# Substitutions in a nanobody against a phage methyltransferase

The target was phage N-6-adenine-methyltransferase.

Target sequence: MQGKRERYWLTPPELYNTLDAEFHFDFDPCPHPQPEGFNSLTIPWGNMNYCNPPFRKTDGNTVGPTAFVRKAIEEQKNGNSTVLIIPAQSYINLLLEAGAELRPAGRTRFLEVDTREPLKGPSPTIIAILRGNE

Starting nanobody, numbered sequentially along the chain: DVQLVESGGGLVQAGGSLGLSCAASGTISRTGLMGWYRQAPGKQREMVATSLPKDSTYYADSAKGRFTISRDNAKNTVYLQMNSLKPEDTAVYYCNYHSLVVSQGSQDYWGQGTQVTVSS

Predicted starting complex, target first:
Amino acid sequence: MQGKRERYWLTPPELYNTLDAEFHFDFDPCPHPQPEGFNSLTIPWGNMNYCNPPFRKTDGNTVGPTAFVRKAIEEQKNGNSTVLIIPAQSYINLLLEAGAELRPAGRTRFLEVDTREPLKGPSPTIIAILRGNE
Amino acid sequence: DVQLVESGGGLVQAGGSLGLSCAASGTISRTGLMGWYRQAPGKQREMVATSLPKDSTYYADSAKGRFTISRDNAKNTVYLQMNSLKPEDTAVYYCNYHSLVVSQGSQDYWGQGTQVTVSS
């Protein structure tokens, strides 16, 4: 996956519903489109968060997946759990040091944000589960 | 599909108080955010207050210290208590519900609005 301007991929219904049935999400810090007046990096998150962040920065925007991964780890220190959808080859050491459980995303084809059609092939993604510290 | 019904608007003198209510019906997500926006004549709509998870709240600077948002999740209802009202608070107040619609991304749902008029 190289250099395209598009950076948001939508979770397909089957994957989201499966995860929600297990985790019962109460907050989505990475909605697309983002609500006016919110920056989820600067507010407290919920008890069980669903976080499918943008997979790279864009021109003139410093917010990429790293900021959300680090915020999720900070929320973990506050007792808040997060299920992250992240690129499979990224953040592994950081997440394992934070105690994450890693699961494959399977053969999931994420949706293009503009067309809402499945991507032509499976995305190399992984599911990371950060359970809140006591 | 979500429908929002606001109530509680009206005319009030400066320094007075007014409480707004918004009931949401339809398919309501646990990740859904409920809040209040307002639009004064000739201005863009702006956020006033948003209910966040774990009873946390987020306010525009103009509302801090004067307005209180609360949410009753069992009733899918959000409230805005407005105190120390000023003529600048005169606007149509809109209830907002923002939530993930699977396969569509996040969606905004809006009420029809309730007029708040603060006389000097």

All structures and binding outcomes here were computed, and none was tested by experiment.

## 1. S56T+S106D

Binder S56 in CDR2 grazed target P44, while S106 in CDR3 hydrogen-bonded to the backbone of target H32. The pair was predicted to be strongly deleterious and was dropped. No reliable pose emerged, so neither substitution could be singled out.

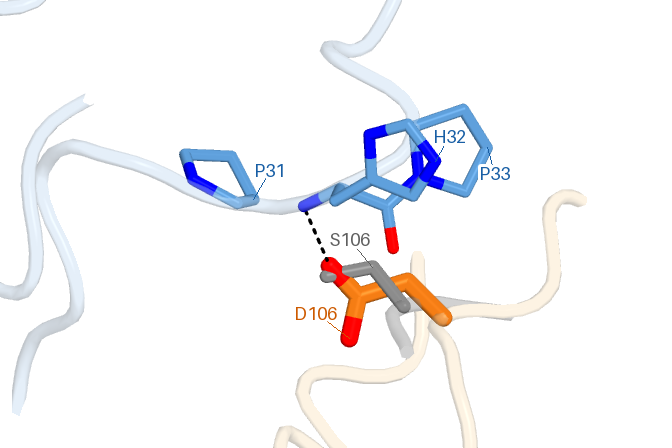
S106D with target P31, H32 and P33, showing the old side chain in gray, the new in orange and target residues in blue. These views use one predicted model apiece and draw its polar contacts as dashes; only those that persist from model to model count as bonds in the text.

## 2. R30A+S103N

In CDR1, R30 formed a salt bridge with target D20, lay against H24 and hydrogen-bonded to the F25 backbone. In CDR3, S103 touched target P13. The change was computed to be unfavorable, so the starting design stayed.

N103 reached target T11, Y16 and Y50, but A30 made no lasting contact, and neighboring binder T31 lost target F25 and F27. Arginine may have helped seat CDR1.

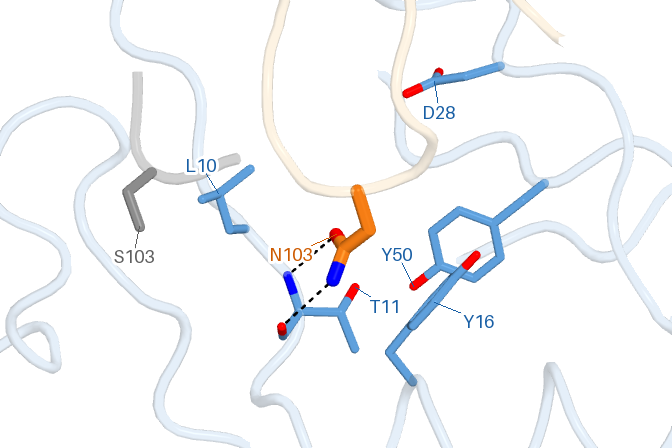
S103N with target L10, T11, Y16, D28 and Y50, the old binder overlaid on the new pose.

## 3. L100S

L100 in CDR3 rested against target Y16. Serine was predicted to boost binding and was carried forward. It hydrogen-bonded to target D28, suggesting that a small hydroxyl group suited the space beside this carboxylate better than a bulky hydrocarbon.

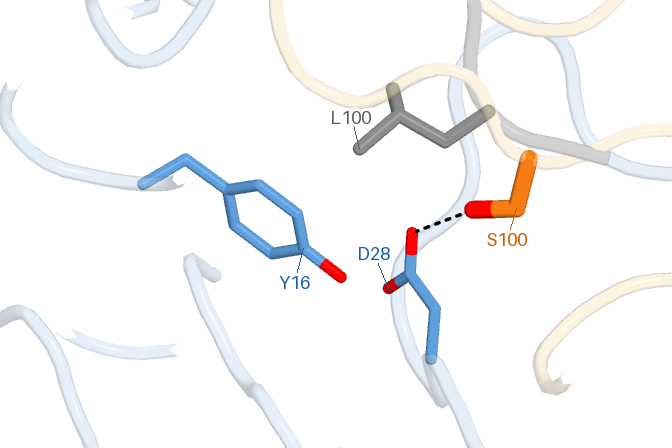
L100S with target Y16 and D28.

## 4. G105T+S106Q

G105 in CDR3 lightly brushed target L10, H32 and R116, and binder S106 bonded to the H32 backbone. Relative to the best design so far, the pair was predicted to be harmful and was discarded.

Neither new residue held a stable contact, and binder Q104 lost its backbone hydrogen bond to target R116. The larger residues may have shifted the loop out of register.

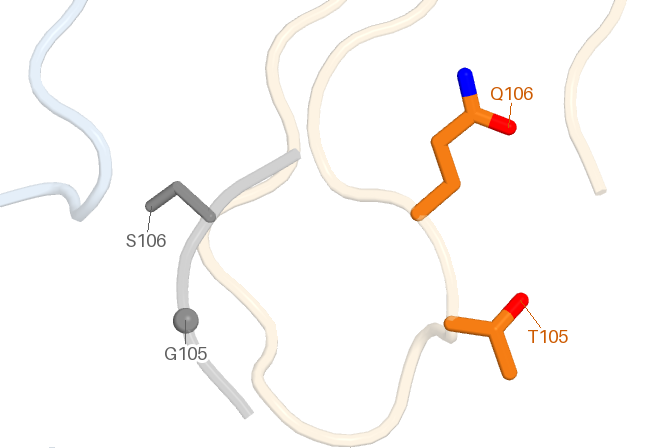
G105T+S106Q, the old binder overlaid on the new pose, with no target residue near enough to draw.

## 5. R30S+V102G

Binder R30 engaged target D20, H24 and F25, while V102 in CDR3 nestled against target T11, Y16 and Y50. These substitutions were predicted to diminish binding sharply and were not kept. The binder could not be placed with confidence, leaving the cause unresolved.

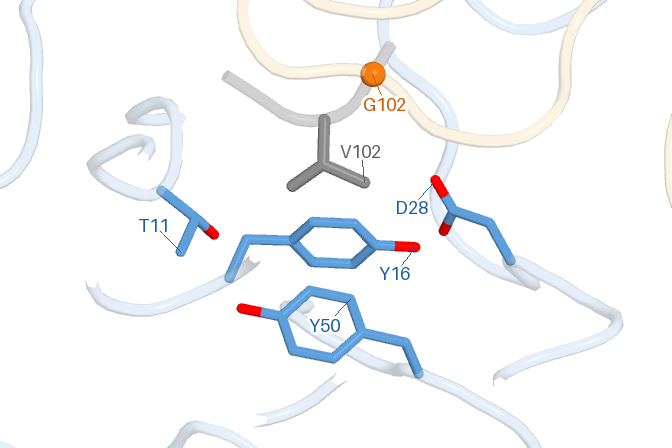
V102G with target T11, Y16, D28 and Y50, the variant overlaid on the earlier pose.

## 6. R30K+H98S

Binder R30 paired with target D20, and H98 in CDR3 touched target P35 and hydrogen-bonded to the P33 backbone. The design was computed to be highly unfavorable and was set aside.

K30 only grazed target D26, while S98 kept P35 but lost the hydrogen bond. Positive charge alone apparently could not reproduce arginine's contacts, although the smaller side chain at 98 may also have mattered.

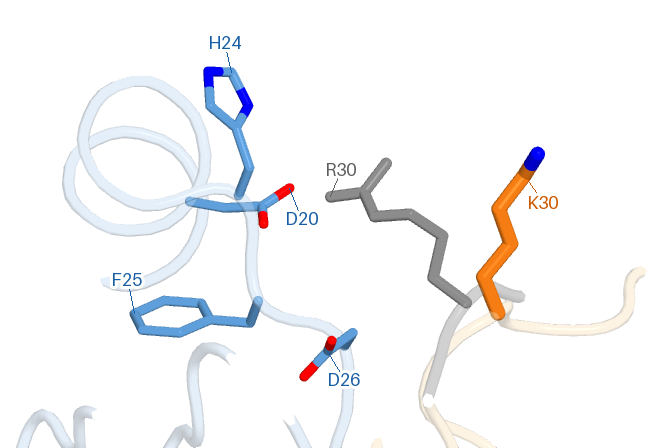
R30K with target D20, H24, F25 and D26.

## 7. L33V+S100Y

L33 in CDR1 lay against target F27 and F38, and binder S100 bonded to target D28. Predicted to be very harmful, the pair was rejected. There was no dependable pose to show whether valine fell short or tyrosine crowded its site.

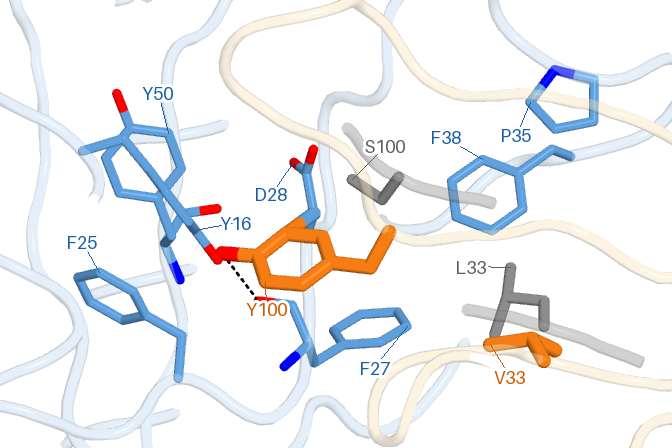
L33V+S100Y with target Y16, F25, F27, D28, P35, F38 and Y50.

## 8. L33A

Binder L33, which contacted target F27 and F38, was changed alone. Alanine was predicted to be severely deleterious, so leucine stayed. No reliable complex resulted, suggesting that leucine's hydrophobic reach toward those rings anchored the binder.

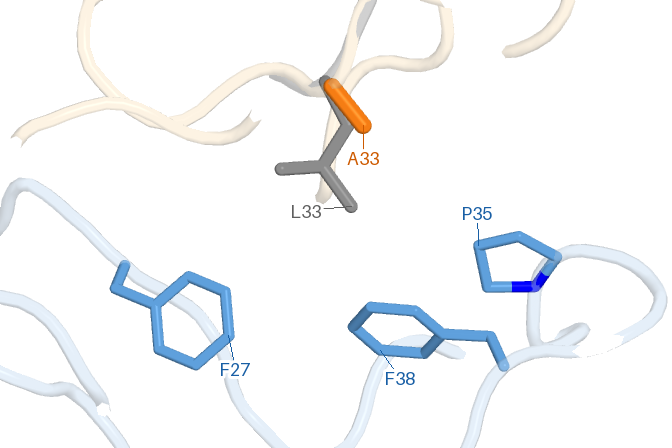
L33A with target F27, P35 and F38, the variant overlaid on the earlier pose.

## 9. V102G+G105P

Binder V102 sat against target T11, Y16 and Y50, while G105 skimmed target L10, H32 and R116. The pair was predicted to be beneficial and joined L100S.

G102 formed a main-chain hydrogen bond with target T11, and P105 fitted against target L10, V113 and R116. Binder V101 and S103 took up contact with Y16, though Q104 lost its bond to R116. Glycine may have let the backbone approach while proline stiffened the loop, but their contributions were not separated. Its presence here also made V102G a less likely culprit than R30S in design 5.

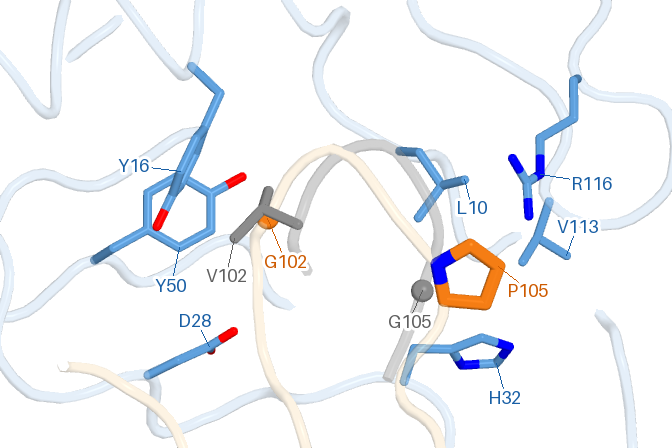
V102G+G105P with target L10, Y16, D28, H32, Y50, V113 and R116.

## 10. L33R+P53L

Binder L33 met target F27 and F38, and P53 in CDR2 met target F27 and G46. This combination was computed to be strongly unfavorable and was dropped.

R33 touched target P35 and F38 but not F27, L53 had no persistent contact, and binder H98 lost its bond to target P33. A charge probably suited the aromatic patch poorly, although P53L could have contributed.

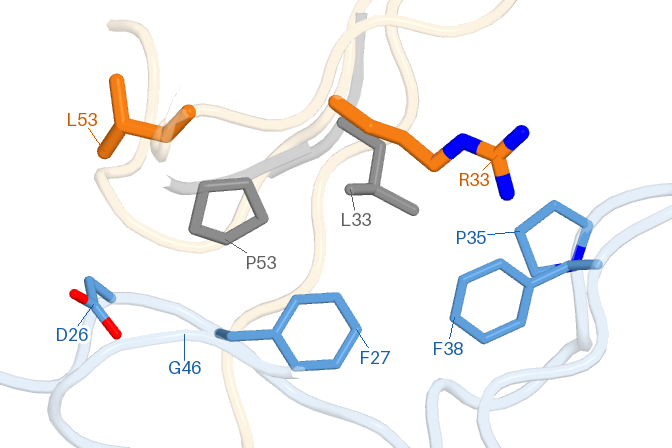
L33R+P53L with target D26, F27, P35, F38 and G46.

## 11. P53R+H98F

Binder P53 touched target F27 and G46, while H98 lay against target P31 and P35 and bonded to the P33 backbone. The substitutions were predicted to be helpful, and both entered the best design so far.

F98 kept P31 and P35 without the hydrogen bond, and R53 merely brushed target D26. Binder L52 picked up F27, while framework M47 gained packing and a backbone hydrogen bond with target E36. Aromatic rings stack well on prolines, so a ring at 98 may have mattered more than the bond, though neither substitution was tested alone.

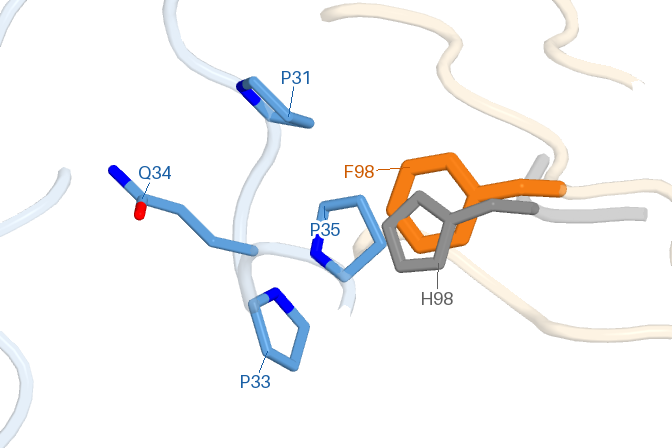
H98F with target P31, P33, Q34 and P35.

## 12. S29F+T31V

In CDR1, S29 had no regular partner, and T31 rested on target F25, D26 and F27. The pair was predicted to diminish binding greatly and was discarded.

Both new residues reached target Y16, and V31 added D28. However, binder M47 lost target E36 and L52 lost target W45, so the local gains may have tilted the binder away from other contacts.

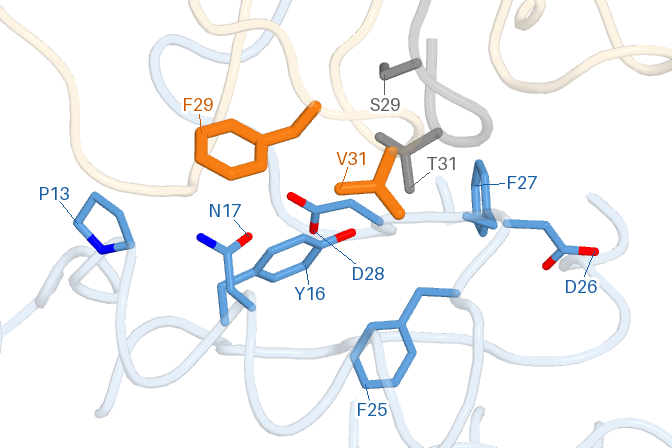
S29F+T31V with target P13, Y16, N17, F25, D26, F27 and D28.

## 13. T31V+V101F

Binder T31 contacted target F25, D26 and F27, while V101 in CDR3 leaned on target Y16. Computed to be very unfavorable, this design was not retained.

V31 preserved threonine's contacts, but F101 lost Y16. Binder M47 lost target E36 and S56 lost its bond to target P44, although framework Y37 gained one to E36. Phenylalanine was perhaps too large for valine's place.

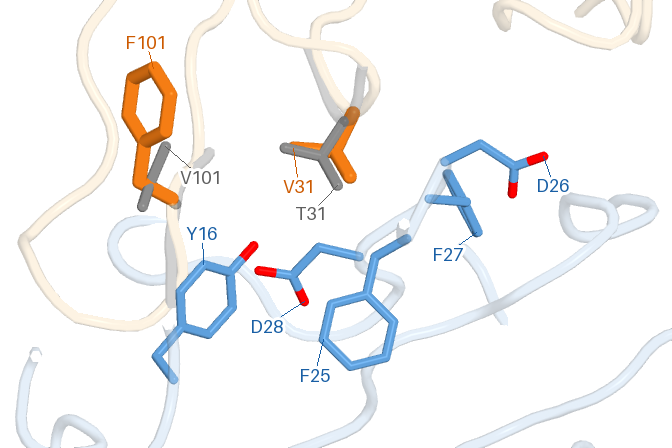
T31V+V101F with target Y16, F25, D26, F27 and D28.

## 14. T31V+G32N

Binder T31 lay along target F25, D26 and F27, and its CDR1 neighbor G32 made no consistent contact. The change was predicted to be neutral, and the best design so far stood.

V31 kept those contacts and added target D28, while N32 remained unengaged. Valine thus seemed tolerable, pointing toward S29F and V101F as the likelier problems in designs 12 and 13.

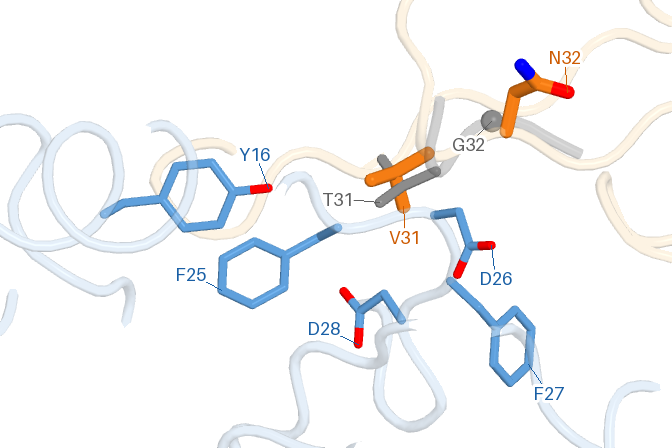
T31V+G32N with target Y16, F25, D26, F27 and D28.

## 15. G102L

Binder G102 shared a main-chain hydrogen bond with target T11. Leucine was predicted to be deleterious, so glycine remained. L102 touched target Y16, D28 and Y50 but lost that bond, suggesting that close backbone approach was worth more here than side-chain packing.

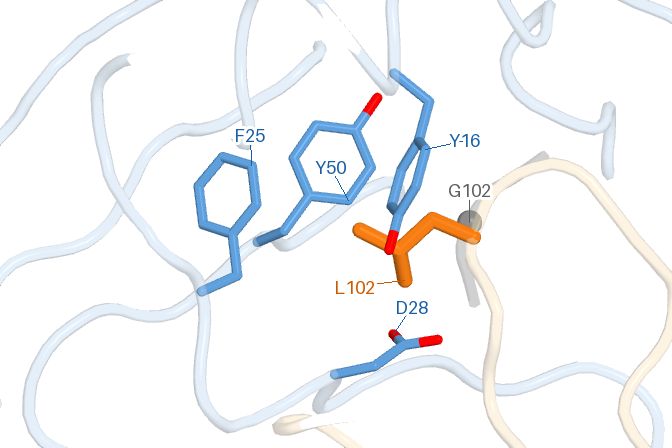
G102L with target Y16, F25, D28 and Y50.

## The final design and the target's preferences

The best design overall carried P53R+H98F+L100S+V102G+G105P. Together these were predicted to boost binding greatly over the start, with a confidently modelled interface.

Final sequence: DVQLVESGGGLVQAGGSLGLSCAASGTISRTGLMGWYRQAPGKQREMVATSLRKDSTYYADSAKGRFTISRDNAKNTVYLQMNSLKPEDTAVYYCNYFSSVGSQPSQDYWGQGTQVTVSS

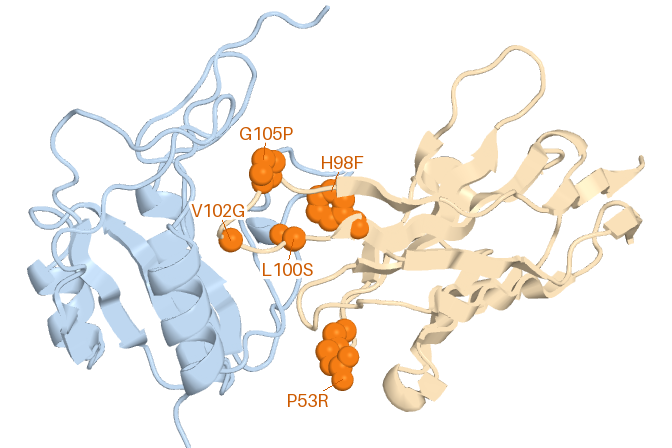
The final complex, with the target pale blue, the binder pale orange and side chains that differ from the start as orange spheres.

The predictions favored leucine at binder position 33 against target F27 and F38, and an aromatic ring at 98 against target P31 and P35. Position 31 accepted threonine or valine. Arginine seemed safest at 30, although it was never changed alone and finally touched target D26 instead of pairing with D20. Binder M47, L52, K54 and Y58 also supported the interface but were never varied.

In CDR3, the predictions favored a small hydrogen-bond donor at 100 for target D28, compact valine at 101 for target Y16, and glycine at 102 together with proline at 105. Serine at 106 maintained the backbone pairing with target H32. They argued against shortening or charging binder residue 33, and against bulk at 29 or 100–102, even where it added contacts.